Interviewer: The target is a DUF433 domain-containing protein from the Terrabacteria group: MPLPWIEKSQPEWNFLVSRPHKWRKQLYIKGTKIPASTVWSGTRTNKLTPEEAAENWDIPLKAVLEAIKYCEQNRDLLKMEALEERHLLEAAGIICEPEDSH

The starting nanobody, numbered sequentially along the chain: QVQLQESGGGLVQPGGSLRLSCTASESIGGLRIMGWYRQISGKERELVARIRNFDGRTDYSDSVKGRFTITRDNTKNTVYLQMNSLKRGDTAVYYCNAVEFDYDGLEQIWGQGTQVTVSS

Structure prediction before any mutation:
């Protein structure tokens, strides 16, 4: 099995990379284990400017901008991965309130 | 694998305060949920507080609501538990917990625990 830490550069992204994973195929912030969707969703939910988001996750501003653009282009993938994540949390008995029903 | 290190435990009188810290060996932005559990002697480990790292949403057990506050600092890779108005019943070993999705699935990561003793 591939090592989960190995980054693979993406030609169209300077700050996003792929990482081997069984079911999560979205890109990650380069040099971190932070999925692009974490930055995108957290920025929207906490009503952060991109500059505030960069400070919040300690990543370059350009990485935040790429994560937002990437996630807007890949909404179907991200929806499917969010459902898988929820399924795994529930199966492990980590019961959380719904994220979006608010 | 990410490692968690707790600090801030100790002996305190009823009504006192303590602040627990939990520092991760890697960015907590990759950890989906972090939180604190406690084990009161003779009881099962129970949730105290947790925080979802991407949106900051918190959840507290009924027994600590209004007295304990969980916060985070992503730049320091640290989650805090501010414990106010401590009671003898809060005496327990407090464990930091994190949830990560590794290659094969969901992983729970536990710290070693820090003792909190409320006694006069």
């Amino acid at each position: 099995m591939p090592l989960p830490w190995i980054e693979k550069s993406q030609p169209e992204w300077n700050f996003l990379v792929s990482r081997p994973h069984k079911w999560r195929k979205q890109l990650y912030i380069k040099g971190t284990k932070i999925p692009a969707s974490t930055v995108w969703s957290g920025t929207r939910t906490n009503k952060l400017t991109p500059e505030e988001a960069a400070e919040n996750w300690d990543i370059p501003l350009k990485a935040v901008l790429e994560a937002i653009k990437y996630c807007e282009q890949n909404r179907d993938l991200l929806k499917m991965e969010a459902l898988e994540e929820r399924h795994l949390l529930e199966a492990a008995g980590i019961i959380c309130e719904p994220e979006d029903s608010h | 694998q990410v490692q968690l290190q707790e600090s801030g435990g100790g002996l305190v009188q009823p009504g006192g305060s303590l602040r627990l810290s939990c520092t991760a060996s890697e960015s907590i932005g990759g950890l989906r949920i972090m939180g604190w559990y406690r084990q009161i002697s003779g009881k099962e480990r129970e949730l105290v507080a947790r925080i979802r790292n991407f949106d900051g949403r918190t959840d507290y057990s009924d027994s600590v609501k209004g007295r304990f506050t969980i916060t985070r600092d992503n730049t320091k890779n640290t989650v805090y538990l501010q414990m106010n108005s401590l009671k003898r019943g809060d005496t327990a070993v407090y464990y930091c917990n994190a949830v990560e999705f590794d290659y094969d699935g969901l992983e729970q990561i536990w710290g070693q625990g820090t003792q909190v003793t409320v006694s006069s």

Designer: All structures and outcomes here are model predictions, not experimental measurements.

Interviewer: With lysine in place of Arg50 in CDR2, does the nanobody bind more or less avidly?

Designer: Apparently neither; predicted binding is unchanged. Both positive side chains hydrogen-bond to the backbone of target Ile95. The starting design remains the reference.

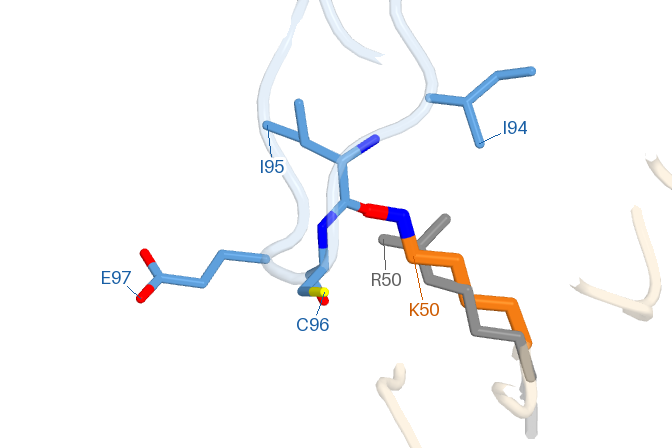
Lysine (orange) in place of Arg50 (gray), with target Ile94 through Glu97 in blue. Throughout, dashed lines are the polar contacts of just the one model drawn; the text counts only contacts that most of the models share.

Interviewer: Is tryptophan in place of Phe101, in CDR3, an improvement or a regression?

Designer: A predicted regression. Phenylalanine nestles against target Trp23, Glu85, Leu88 and Leu89. With tryptophan, the nanobody cannot be placed reliably, perhaps because the larger ring doesn't fit.

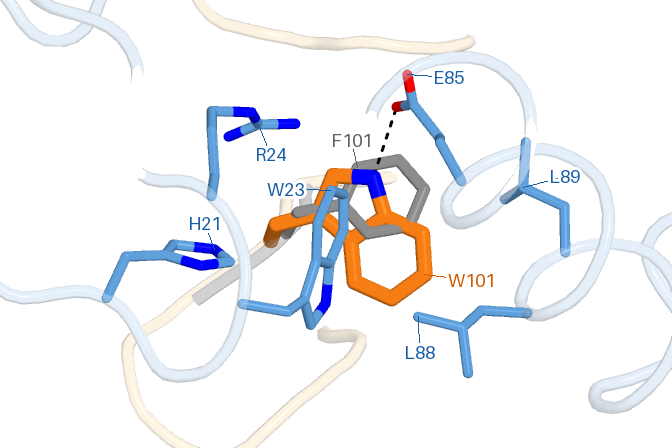
Tryptophan in place of Phe101, with target Trp23, Glu85, Leu88 and Leu89.

Interviewer: Should I expect glycine in place of Ser27, in CDR1, to boost binding?

Designer: No, expect no change. Serine only grazes target Ile34, and glycine makes no lasting contact, so there seems little to lose here.

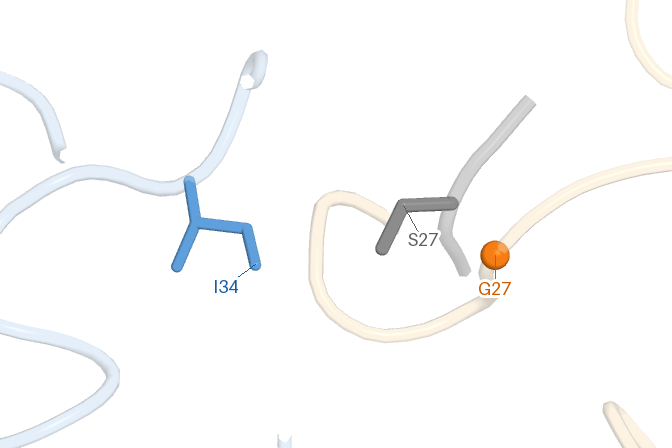
Glycine in place of Ser27, with target Ile34.

Interviewer: Any binding benefit from histidine in place of Asp55, in CDR2?

Designer: No predicted benefit, no harm. Aspartate rests against target Thr45, which histidine only brushes, yet the looser contact carries no apparent cost.

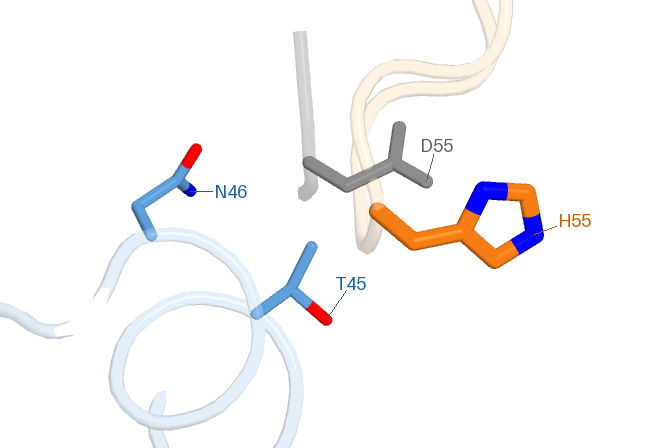
Histidine in place of Asp55, with target Thr45 and Asn46.

Interviewer: With glutamate in place of Arg32, in CDR1, is binding more or less avid?

Designer: Far more avid, the predictions say. Arginine forms salt bridges with target Glu85 and Glu99; glutamate pairs with target Arg24 instead. Meanwhile, binder Asn53 gains a hydrogen bond to target Trp57, and binder Phe101 reaches Arg24. The reversed charge seems to seat the loops better, so an existing salt bridge need not be the best available. This becomes the reference.

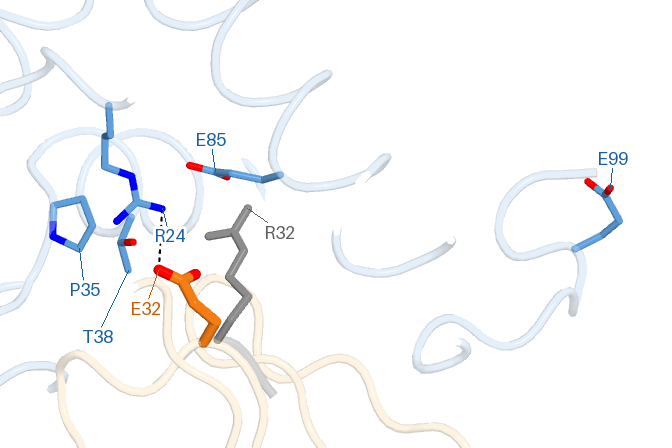
Glutamate in place of Arg32, with target Arg24, Glu85 and Glu99.

Interviewer: Is leucine in place of Phe101 an improvement or a regression?

Designer: A large predicted regression. Leucine keeps target Glu85 and Leu88 and makes a backbone hydrogen bond to Arg24, but loses Trp23 and Leu89. Binder Asn53 also loses its bond to target Trp57. In this setting, the ring may steady the wider interface.

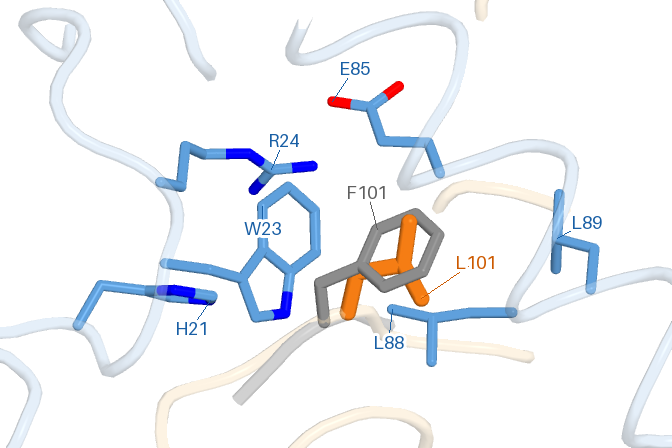
Leucine in place of Phe101, with target Trp23, Arg24, Glu85, Leu88 and Leu89.

Interviewer: Should serine in place of Asp59, in CDR2, boost binding?

Designer: No, expect a decline. Both residues merely skim the target around Cys96, which explains little. The cost may be indirect: binder Asn53 again loses its bond to target Trp57.

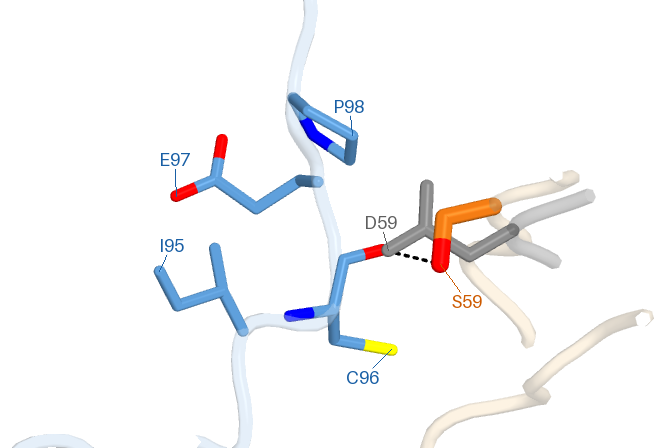
Serine in place of Asp59, with target Ile95 through Pro98.

Interviewer: Any benefit from glycine in place of Arg50, plus arginine in place of Leu106 in CDR3?

Designer: None. The pair is a large predicted liability, leaving no trustworthy binding arrangement. In the reference, Arg50 leans on target Cys96, and Leu106 on target Leu88, Leu89, Ala92 and Ile94. A charge plausibly suits that greasy patch poorly, but either mutation could be responsible.

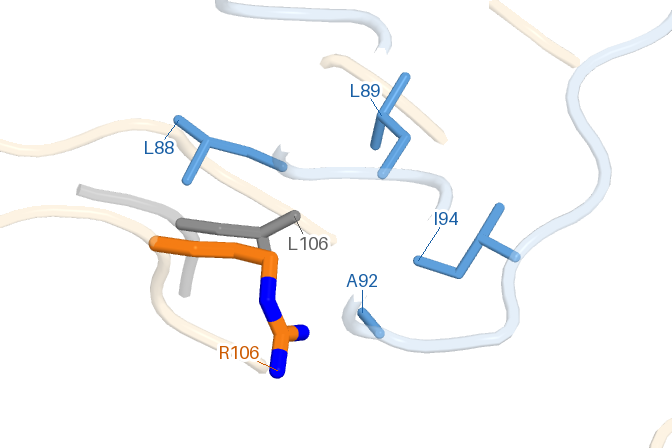
Arginine in place of Leu106, with target Leu88, Leu89, Ala92 and Ile94.

Interviewer: With leucine in place of Arg50 and serine in place of Asn53, both in CDR2, is binding more or less avid?

Designer: Much less avid, as modelled. Leucine hardly reaches target Ile94 through Cys96, and serine gives up the hydrogen bond to target Trp57. Both side chains are shorter and may loosen the loop's hold, though their effects can't be separated.

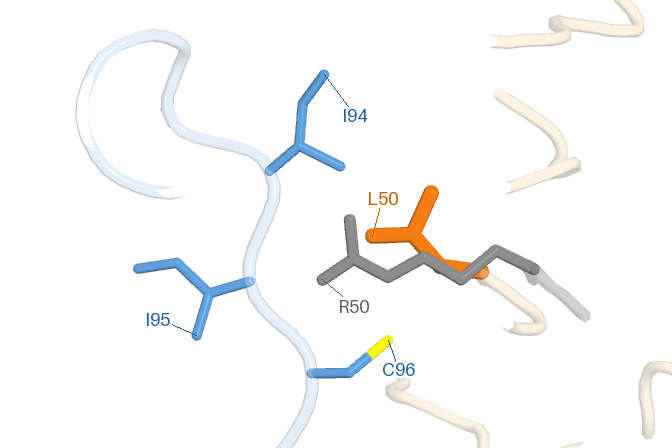
Leucine in place of Arg50, with target Ile94, Ile95 and Cys96.

Interviewer: Is threonine in place of Val99, in CDR3, an improvement or a regression?

Designer: A predicted regression. Valine sits against target Ile94; threonine only grazes it and Leu89. The shapes are similar, so trading a methyl for a hydroxyl probably spoils a hydrophobic contact.

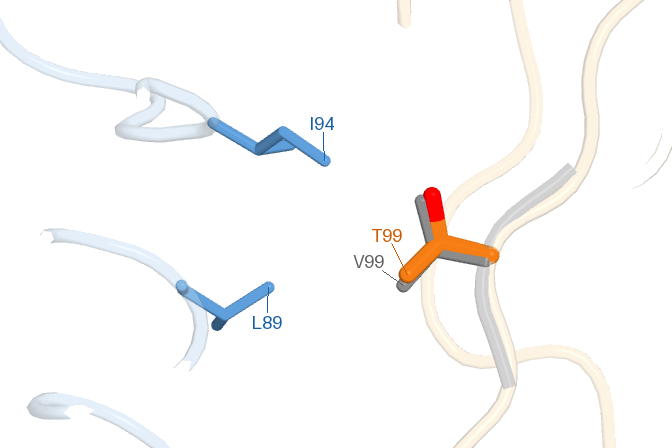
Threonine in place of Val99, with target Leu89 and Ile94.

Interviewer: Should isoleucine in place of Asn53, with alanine in place of Phe54 next door, boost binding?

Designer: Yes, a boost is predicted. Isoleucine lies against target Trp57, replacing a hydrogen bond with nonpolar contact. Alanine keeps target Thr38 but gives up Ser41 and Gly42, while binder framework residue Asn74 settles against target Asn56. Less bulk may let the loop sit better, though neither mutation earns the credit alone. Both enter the reference.

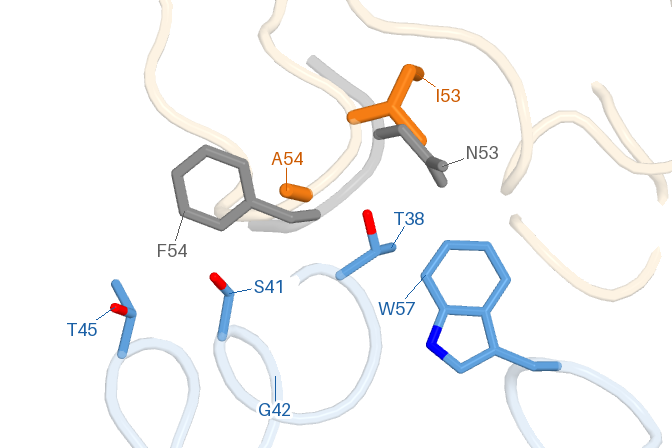
Isoleucine in place of Asn53 and alanine in place of Phe54, with target Thr38, Ser41, Gly42 and Trp57.

Interviewer: Any benefit from isoleucine in place of Leu106?

Designer: No benefit or harm is predicted. Leucine now touches target Leu89 and Ala92; isoleucine touches Leu88 and Leu89. An equally sized hydrophobic residue seems to serve as well.

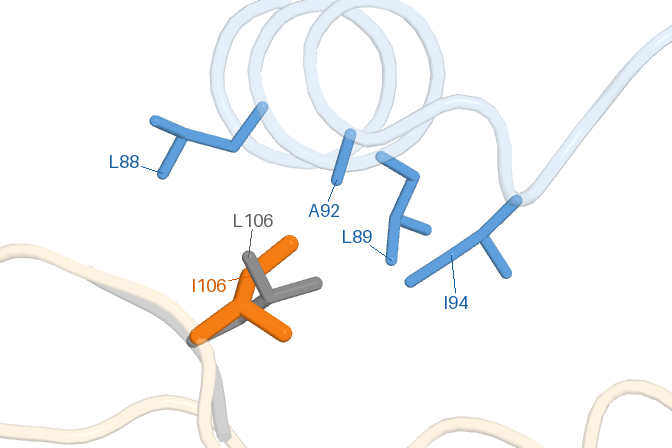
Isoleucine in place of Leu106, with target Leu88, Leu89 and Ala92.

Interviewer: With valine in place of Gly29, in CDR1, and phenylalanine in place of Leu106, is binding more or less avid?

Designer: Far less avid in the prediction, and the nanobody's placement becomes uncertain. Gly29 lies lightly along target Lys33 through Pro35, Thr38 and Trp57, while Leu106 meets target Leu89 and Ala92. Added bulk at either site could crowd the interface.

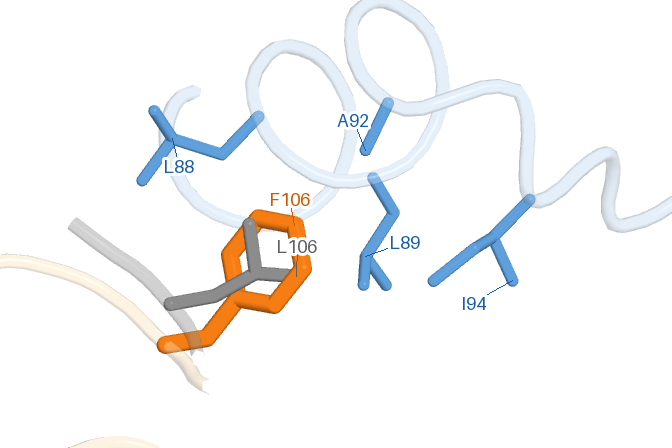
Phenylalanine in place of Leu106, with target Leu88, Leu89, Ala92 and Ile94.

Interviewer: Is leucine in place of Ser27, with methionine in place of Leu106, an improvement or a regression?

Designer: A predicted regression. Leucine loses serine's faint contacts with target Ile34 and Trp57. Methionine keeps target Leu89 and Ala92 and adds Ile94, but binder Val99 loses Ile94, and binder Tyr103 stops resting on target Lys22. Methionine may displace its neighbour, though the cause isn't isolated.

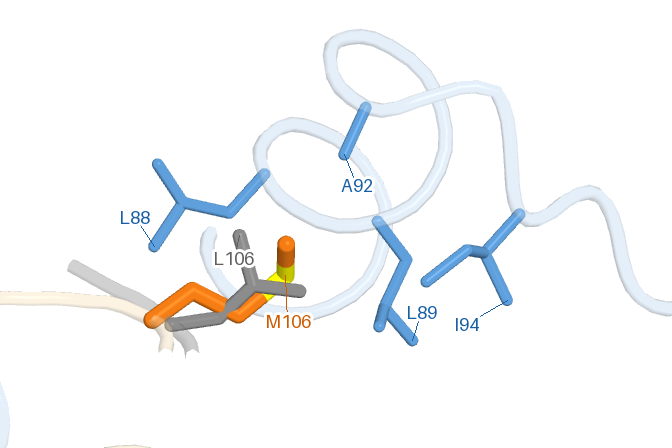
Methionine in place of Leu106, with target Leu89, Ala92 and Ile94.

Interviewer: On the current reference, should leucine in place of Phe101 boost binding?

Designer: No, expect no change. Leucine leaves target Glu85, Leu88 and Leu89, but keeps Trp23 and finds His21 and Arg24, which may compensate. This mutation was costly before positions 53 and 54 changed, so its effect appears to depend on context. Phenylalanine stays.

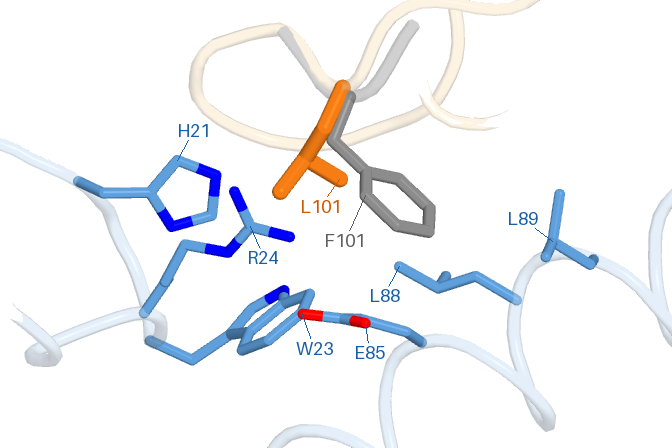
Leucine in place of Phe101, with target His21, Trp23, Arg24, Glu85, Leu88 and Leu89.

Interviewer: Any benefit from proline in place of Asp102, in CDR3?

Designer: Yes, a predicted benefit. The backbone hydrogen bond to target His21 survives. Binder Tyr103 loses its own to His21, but binder Asp104 gains a salt bridge with target Lys22. Proline may stiffen the loop in a useful shape. This candidate becomes the reference.

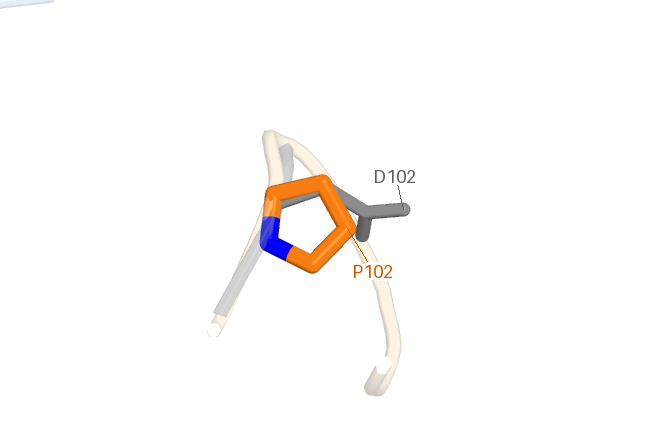
Proline in place of Asp102, with no target residue close enough to be drawn.

Interviewer: Which design is best overall?

Designer: That one, carrying Glu32, Ile53, Ala54 and Pro102. It is predicted to bind far better than the start, with a confidently modelled interface.

Its sequence is: QVQLQESGGGLVQPGGSLRLSCTASESIGGLEIMGWYRQISGKERELVARIRIADGRTDYSDSVKGRFTITRDNTKNTVYLQMNSLKRGDTAVYYCNAVEFPYDGLEQIWGQGTQVTVSS

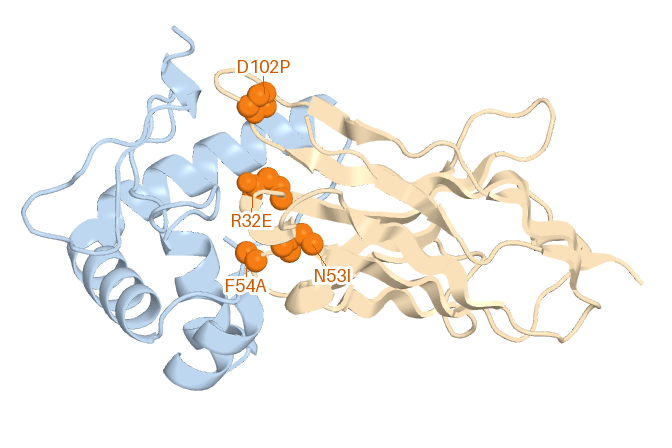
The final complex, with the target pale blue, the binder pale orange and side chains that differ from the start as orange spheres.

Interviewer: What does this target want from a binder?

Designer: The predictions favor hydrophobic cover for target Leu88, Leu89, Ala92 and Ile94, supplied by binder Ile33, Val99, Phe101 and leucine or isoleucine at 106. They favor acidic binder residues at 26, 32 and 104, facing target Lys33, Arg24 and Lys22. Binder Pro102 and Tyr103 bond to the target's His21 and Lys22 through their backbones, and binder Ile53 with Ala54 suits target Trp57 and Thr38. A long positive side chain at binder position 50 reaches the backbone of target Ile95.

In the binder, they disfavor tryptophan at 101, threonine at 99 and serine at 59, and make leucine at 101 a gamble. Shortening residue 50, enlarging 27 or 29, and putting charge or bulk at 106 also look risky, though those mutations come only in pairs.